# Engineering a nanobody against an SCP domain-containing protein

The target is an SCP domain-containing protein: MLALVNQERSKVGCSPLTTSAPLTSLAQNFSEDMAARGFFDHTDPDGDTPWDRAAQAGVQGLAAENIARGQADAQAVMDGWMNSEGHRANILNCDYKTIGIGVHEGSGGPWWTQNFGF

The starting nanobody, numbered sequentially along its chain, is: EVQLVESGGGVVQPGRSLRLSCAASGFTLSKYFMHWVRQAPGKGLEWIGNIGRKGYTSYNPSLKSLVTISRDDSTNTLYLQMNSLRAEDTAIYYCARHGDYGQGVLTLFDLMDYWGKGTLVTVSS

Backbone model:
Amino acid sequence: MLALVNQERSKVGCSPLTTSAPLTSLAQNFSEDMAARGFFDHTDPDGDTPWDRAAQAGVQGLAAENIARGQADAQAVMDGWMNSEGHRANILNCDYKTIGIGVHEGSGGPWWTQNFGF
Amino acid sequence: EVQLVESGGGVVQPGRSLRLSCAASGFTLSKYFMHWVRQAPGKGLEWIGNIGRKGYTSYNPSLKSLVTISRDDSTNTLYLQMNSLRAEDTAIYYCARHGDYGQGVLTLFDLMDYWGKGTLVTVSS
């Protein structure tokens, strides 16, 4: 996933993203929660947005979130995101420096989350 | 009506400190994530940090050692403390309210529903 993201970013002259352990934990926990509670939305059933969840976890600098469900591998997910103007804009935003990626293999999935950081 | 009014900008010498204020009206600050954002001349927006509903703060890692965000709920006022100012800190500084959005792609700047007009900080000798 990270290699695919950075390939697309290099095409537009953006710096490569580096992995952030806090953002990765945030993303992984969210992919698991979407599966466990059966929802697909940036806002969870508690009414918490990605920024609410970041605050609860003590995560600094959250800039954006992309989610996807059902794609079997990273290439399929990237194809879907890059064909979506909004998701593509997050991937290609040169102001972002870090990324966390979460994938959960479960019923109704796989469940994919990208969290971007400044 | 919702309003955000920044103040405390001006010309300041390098190495000095400055505290900006953002007076909010028409809503209660502590019910929203509140953000500080700046824009240097000829540059895009740069997120500085936020303070959440329970007072938790989060900062742009590149600025974390230089800035502190706080809030006074009794006066409904947001603050940005900036230390050891440098010429590259010259910018218009905005406060912004984190709104609620429905479904869709979530980026931080797209979630800000009200912005102040900004206050100019010029760091020069």
């Amino acid at each position: 996933m990270l290699a695919l993201v950075n390939q697309e970013r290099s095409k537009v002259g953006c710096s490569p993203l580096t992995t952030s352990a806090p953002l990765t934990s945030l993303a992984q926990n969210f992919s698991e929660d979407m599966a466990a509670r059966g929802f697909f939305d940036h806002t969870d059933p508690d009414g918490d947005t990605p920024w609410d969840r970041a605050a609860q976890a003590g995560v600094q600098g959250l800039a954006a979130e992309n989610i996807a469900r059902g794609q079997a591998d990273a290439q399929a997910v990237m194809d879907g995101w890059m064909n979506s103007e909004g998701h593509r804009a997050n991937i290609l935003n040169c102001d972002y420096k870090t990324i966390g990626i979460g994938v959960h293999e479960g019923s109704g999935g796989p469940w994919w989350t990208q969290n971007f950081g400044f | 009506e919702v309003q955000l009014v920044e103040s405390g900008g001006g010309v300041v010498q390098p190495g000095r400190s400055l505290r900006l204020s953002c007076a909010a009206s028409g809503f209660t600050l502590s019910k929203y994530f509140m953000h500080w954002v700046r824009q240097a001349p000829g540059k895009g927006l740069e997120w500085i940090g936020n303070i959440g509903r329970k007072g938790y703060t989060s900062y742009n890692p590149s600025l974390k050692s230089l800035v502190t965000i706080s809030r006074d709920d009794s006066t409904n006022t947001l603050y940005l403390q900036m230390n050891s100012l440098r010429a590259e800190d010259t910018a218009i500084y905005y406060c912004a309210r984190h709104g609620d959005y429905g479904q869709g792609v979530l980026t931080l700047f797209d979630l800000m529903d009200y912005w102040g007009k900004g206050t100019l900080v010029t760091v020069s000798s």

All structures and changes in binding described here are computational predictions, not experimental observations.

## The CDR2 region and the CDR3 loop

Step 1 makes two edits in the binder's CDR2, p.Arg53Gly and p.Tyr59Lys, and predicted binding is reduced. One edit removes a positive charge and the other adds one. Neither this variant nor the starting design can be placed reliably on the target, so contacts cannot explain the result. The starting design remains the baseline, the best design so far, on which each new step is made.

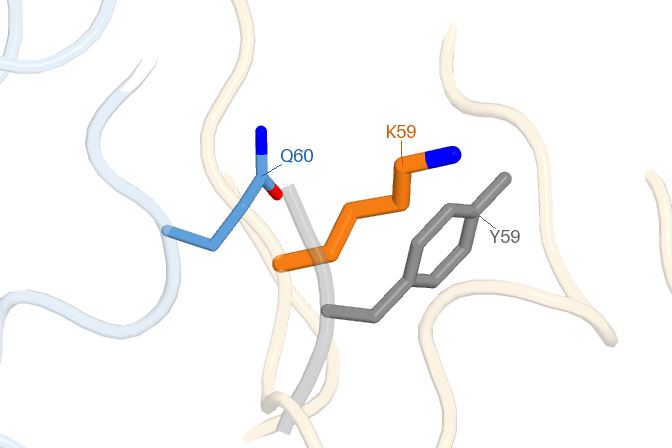
The p.Tyr59Lys edit near target Gln60, with the old side chain in gray, the new one in orange and the target in blue. Throughout, dashed lines are the polar contacts of just the one model drawn; some don't hold up in repeat predictions, and the text doesn't count them.

Step 2 combines p.Ser58Tyr in CDR2 with p.Leu108Phe in CDR3, which reduces predicted binding. Both edits introduce aromatic rings, but with the binding geometry still uncertain, no particular clash can be blamed. Neither is kept.

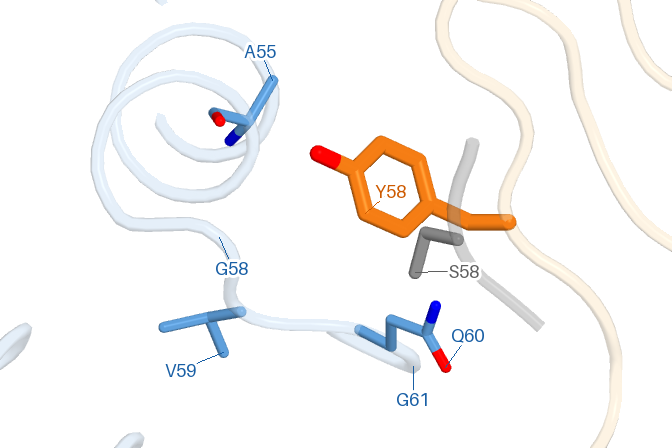
The p.Ser58Tyr edit with target Ala55, Val59, Gln60 and Gly61.

In step 3, the CDR2 edits p.Asn50Arg and p.Tyr59Thr leave predicted binding reduced. They add a long cationic side chain and remove a ring, again without a dependable structure to interpret. The baseline stands.

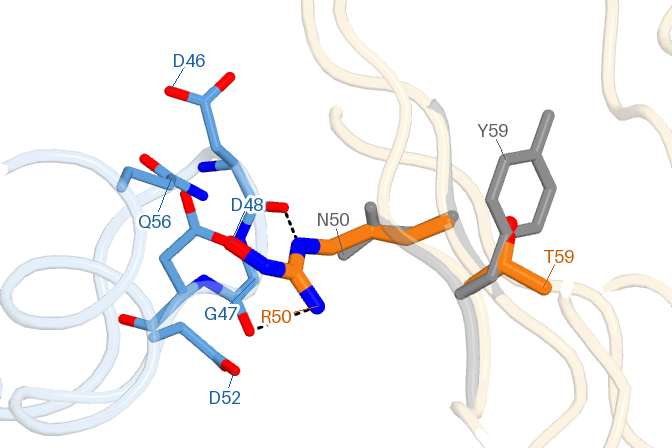
The p.Asn50Arg and p.Tyr59Thr edits near target Asp46, Asp48, Asp52 and Gln56, with the old binder superimposed on the new pose.

Step 4 pairs p.Tyr56Ile in CDR2 with p.Thr107Ser in CDR3. Predicted binding is improved, and the complex now has a well-defined arrangement. Binder Ile56 rests against target Ala55, while binder Ser107 grazes target Trp51, Ala63, Ala64, Asn90 and Tyr96. Smaller side chains may let the loops settle onto the surface, although the two effects cannot be separated. Both edits enter the baseline.

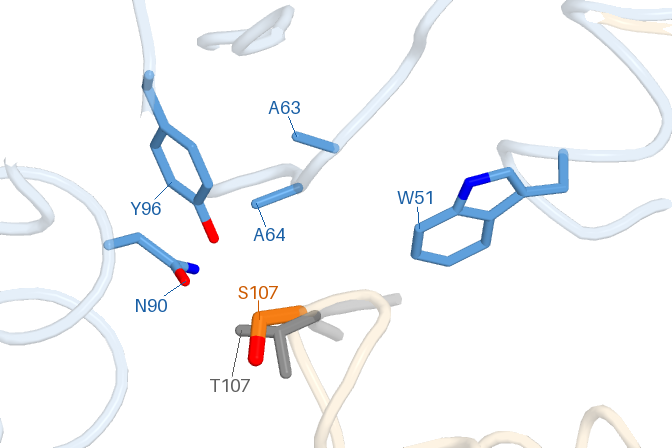
The p.Thr107Ser edit among target Trp51, Ala63, Ala64, Asn90 and Tyr96.

## The target's Trp51 helix and neighboring strand

With p.Phe33Tyr in CDR1 and p.His98Gln in CDR3, step 5 sharply reduces predicted binding. In the baseline, both binder residues lie against target Trp51, and Phe33 also meets target Asp52. The variant has no trustworthy placement. Burying a new hydroxyl against this helix could be costly, but that is only an inference. Both edits are set aside.

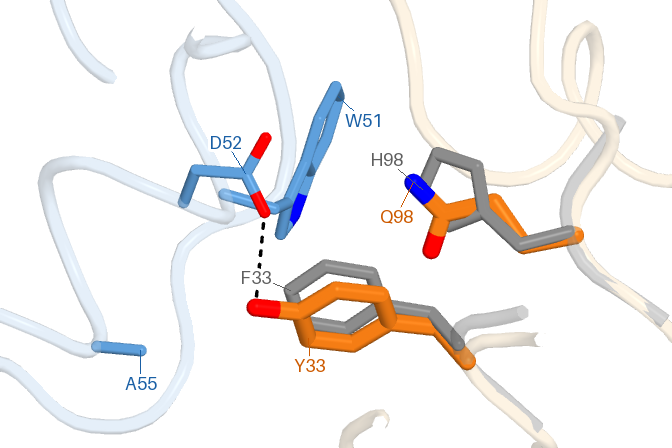
The p.Phe33Tyr and p.His98Gln edits beside target Trp51, Asp52 and Ala55.

Step 6 introduces p.Thr57Asn in CDR2 and p.Ser107Trp in CDR3, and predicted binding is reduced. Binder Thr57 only brushes target Gln60, and binder Ser107 sits lightly among target residues that include Trp51 and Tyr96. An indole ring may be too large for that space, though the variant's own contacts are unresolved. The baseline is retained.

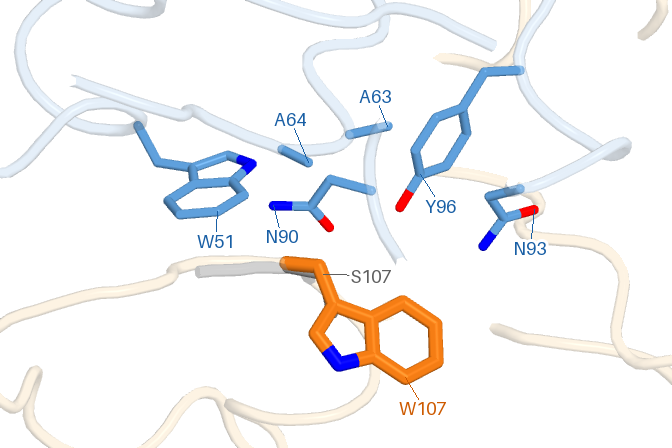
The p.Ser107Trp edit with target Trp51, Ala63, Asn90, Asn93 and Tyr96.

Step 7 applies p.Ile56Val and p.His98Tyr, with a large reduction in predicted binding. The first edit shortens the CDR2 side chain that touches target Ala55, and the second enlarges the CDR3 ring against target Trp51. A gap at one site or crowding at the other might explain why a clear binding mode disappears. The pair is discarded.

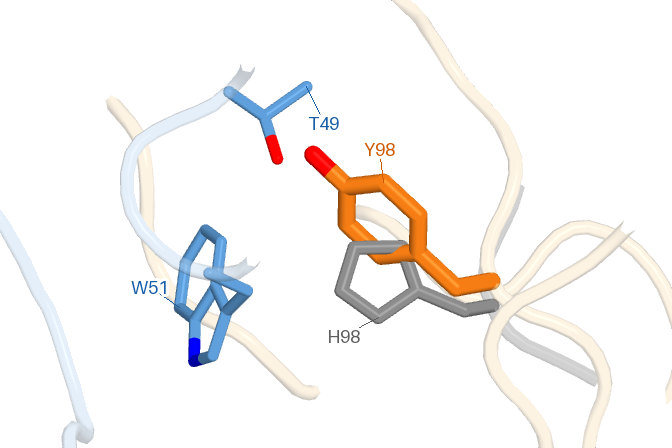
The p.His98Tyr edit next to target Thr49 and Trp51.

After the CDR3 edits p.Leu106Gln and p.Ser107Asn in step 8, predicted binding is essentially unchanged. Like leucine, binder Gln106 leans on target His42 and forms a backbone-to-backbone hydrogen bond with Glu65 in the target's strand. Binder Asn107 replaces serine's glancing contacts with packing against target Ala64 and a hydrogen bond to target Asn90. The preserved backbone bond may explain the tolerance, but the pair brings no net gain and is not adopted.

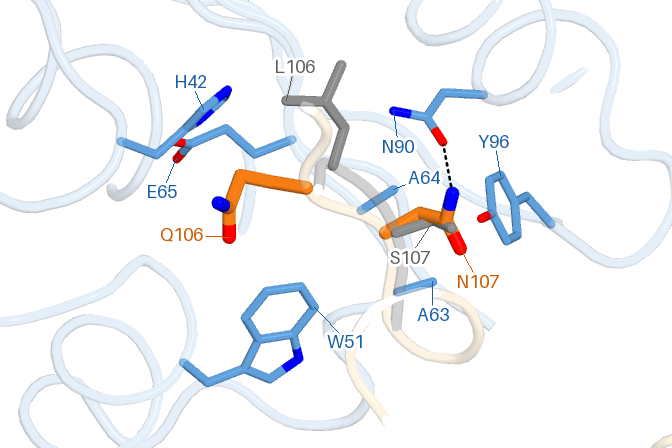
The p.Leu106Gln and p.Ser107Asn edits with target His42, Ala64, Glu65 and Asn90.

Step 9 makes p.Arg53Tyr and p.Ser58His in CDR2, and predicted binding is greatly reduced. Binder Arg53 forms a salt bridge with target Asp52, which neutral tyrosine cannot reproduce. Binder Ser58 fits against target Gln60 and hydrogen-bonds to the backbone of target Gly61, a close approach that may not accommodate a ring. The variant cannot be positioned with confidence and is dropped.

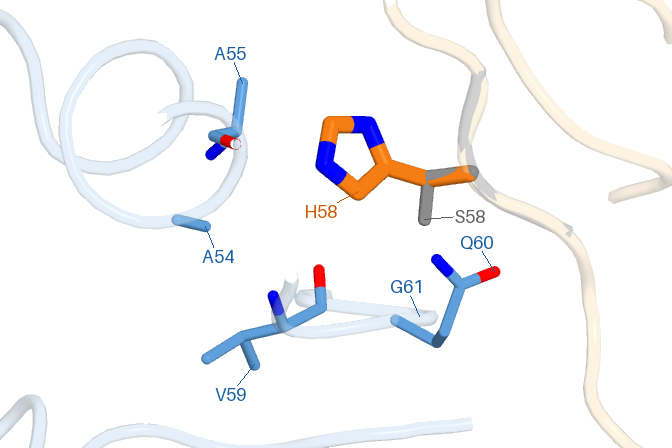
The p.Ser58His edit near target Ala55, Val59, Gln60 and Gly61, with the variant superimposed on the earlier design's pose.

In step 10, p.Ser58Thr and p.Leu108Ser strongly reduce predicted binding. In the baseline's CDR3, Leu108 nestles against target Trp51, Ala63 and Phe118, and its backbone pairs with that of Ala63. Serine probably covers this hydrophobic patch poorly, while threonine adds a methyl group beside target Gln60. Either could contribute to the loss of a reliable pose, and neither is kept.

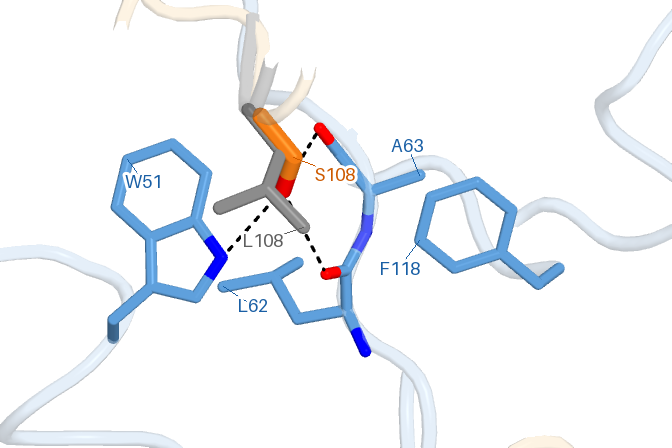
The p.Leu108Ser edit with target Trp51, Leu62, Ala63 and Phe118.

## Around target His42, His87 and Gln60

Step 11 brings p.Tyr101Val and p.Val105Gly into CDR3, and predicted binding is improved. Neither original residue has a persistent contact with the target. Now binder Val101 touches target His42 and Thr49, and the backbone of binder Gly105 hydrogen-bonds to target His87. Less bulk and glycine's conformational freedom plausibly let the loop approach more closely. Both edits are carried forward.

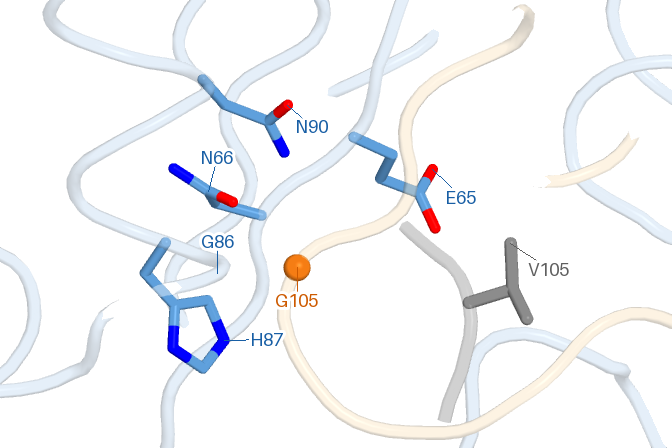
The p.Val105Gly edit near target Glu65, Gly86, His87 and Asn90, with the old binder superimposed on the new pose.

Step 12 joins p.Tyr59Asn in CDR2 to p.His98Gln in CDR3, improving predicted binding. The local contacts stay the same: binder residue 59 bonds through its backbone to target Gln60, and binder residue 98 lies against target Trp51. New hydrogen bonds appear elsewhere, from the binder's framework Ser62 to the backbone of target Phe118 and from binder Ser107 to target Tyr96, suggesting a subtle resettling of the interface.

Both edits join the baseline. Since p.His98Gln also occurs in step 5, the loss there more likely reflects p.Phe33Tyr, although the surrounding sequence differs.

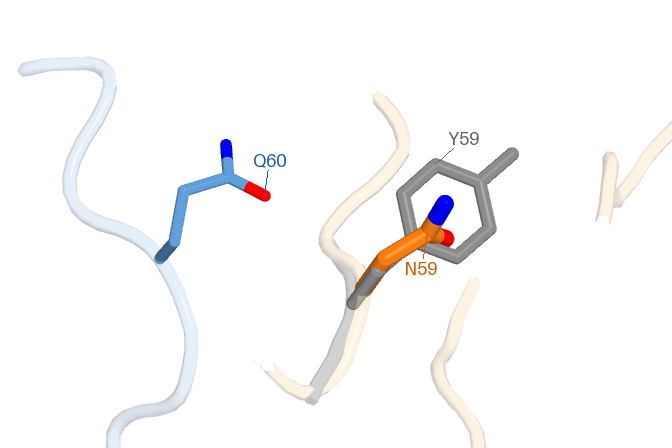
The p.Tyr59Asn edit beside target Gln60.

## The surfaces flanking target Trp51

Step 13 consists of p.Phe33Leu and p.Ser107Ile, and predicted binding is much reduced. In CDR1, Leu33 still meets target Trp51 and Asp52. In CDR3, Ile107 makes only faint contacts and cannot supply serine's hydrogen bond to target Tyr96. Binder Ser58 also loses its bond to target Gly61. These losses, perhaps with that of the aromatic ring, appear to outweigh a new salt bridge from binder Arg53 to target Asp48 and a hydrogen bond from binder Gln98 to target Thr49. The baseline stands.

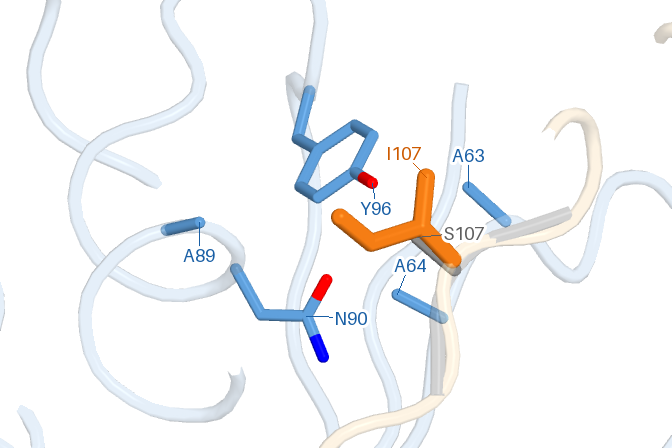
The p.Ser107Ile edit among target Ala63, Ala64, Ala89, Asn90 and Tyr96.

With p.Ser58Thr and p.Gln98Arg in step 14, predicted binding is sharply reduced. Binder Thr58 stays against target Gln60 but, despite its hydroxyl, no longer bonds to target Gly61. Binder Arg98 keeps the contact with target Trp51 and adds packing and a hydrogen bond at target Thr49, while binder Ser62 loses its bond to target Phe118. The bonds to the target's backbone may matter more than the additions. Neither edit is retained.

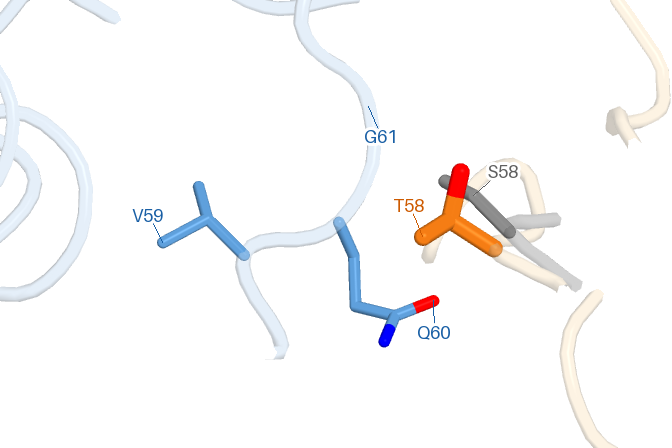
The p.Ser58Thr edit with target Val59, Gln60 and Gly61.

Step 15 tests p.Phe33Trp with p.Leu108Ile, and the reduction in predicted binding is large. Binder Trp33 still touches target Trp51, reaches target Ala55 and trades packing against target Asp52 for a hydrogen bond. Binder Ile108 keeps leucine's contacts, and binder Asn60 gains one with target Phe118, but binder Gln98 no longer rests on target Trp51. The larger ring may displace Gln98, though the contacts hardly account for so great a loss. The variant is rejected.

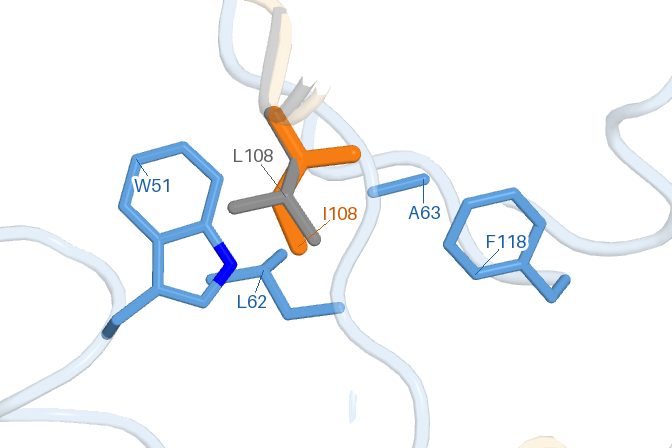
The p.Leu108Ile edit against target Trp51, Leu62, Ala63 and Phe118.

In step 16, the CDR3 edits p.Gly104Ser and p.Leu106Ile greatly reduce predicted binding. The backbone hydrogen bond from binder Gly104 to target His42 gives way to fleeting contacts. Binder Ile106 preserves leucine's packing against target His42, Pro50 and Trp51 and its backbone bonds to target Glu65 and Asn90, but neighboring Ser107 loses its bond to target Tyr96. Replacing glycine or adding a β-branched residue may distort the loop. The baseline stays as it is.

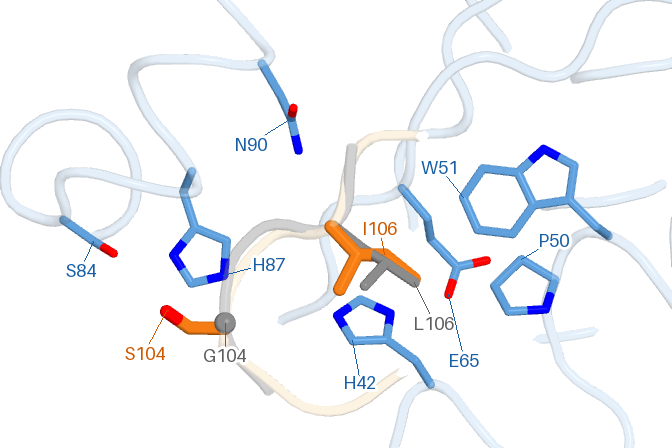
The p.Gly104Ser and p.Leu106Ile edits with target His42, Pro50, Trp51, Glu65, His87 and Asn90.

## The whole interface

The best design overall comes from step 12 and carries p.Tyr56Ile, p.Tyr59Asn, p.His98Gln, p.Tyr101Val, p.Val105Gly and p.Thr107Ser. Its predicted binding is greatly improved over the start, and its interface is modelled with confidence.

Its sequence is: EVQLVESGGGVVQPGRSLRLSCAASGFTLSKYFMHWVRQAPGKGLEWIGNIGRKGITSNNPSLKSLVTISRDDSTNTLYLQMNSLRAEDTAIYYCARQGDVGQGGLSLFDLMDYWGKGTLVTVSS

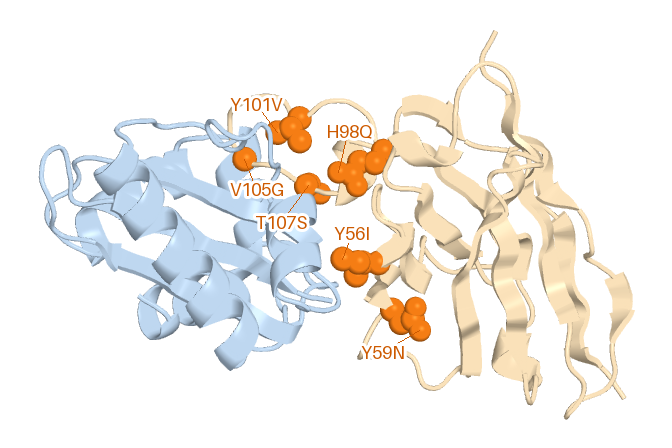
The final complex, with the target in pale blue, the binder in pale orange and side chains that differ from the start as orange spheres.

The predictions favor a binder that surrounds target Trp51 with Phe33, Gln98, Leu106, Leu108 and Leu111, and covers target Phe118 with the hydrophobic Trp47, Leu108 and Phe109. Along the target's helix, they favor a positive charge at binder position 53 opposite Asp52 and an aliphatic side chain at binder position 56 against Ala55.

In CDR3, they favor a compact valine at 101 and glycines at 104 and 105, whose backbones reach target His42 and His87, while the backbones of binder residues 106 and 108 pair with the target's strand. Small polar side chains complete the fit: binder Ser58, Ser62 and Ser107 bond to target Gly61, Phe118 and Tyr96, respectively. Binder Asn59 holds target Gln60 through its backbone.

Because every step changes two residues, the cautions for single positions are inferences. Within the binder, the predictions discourage replacing Phe33, Arg53, Ser58, Gly104 or Leu108, placing tyrosine or arginine at 98, and putting a bulky hydrophobic residue at 107. Glutamine at 106 with asparagine at 107 is tolerated, but an added contact is seldom worth disturbing the hydrogen bonds already in place.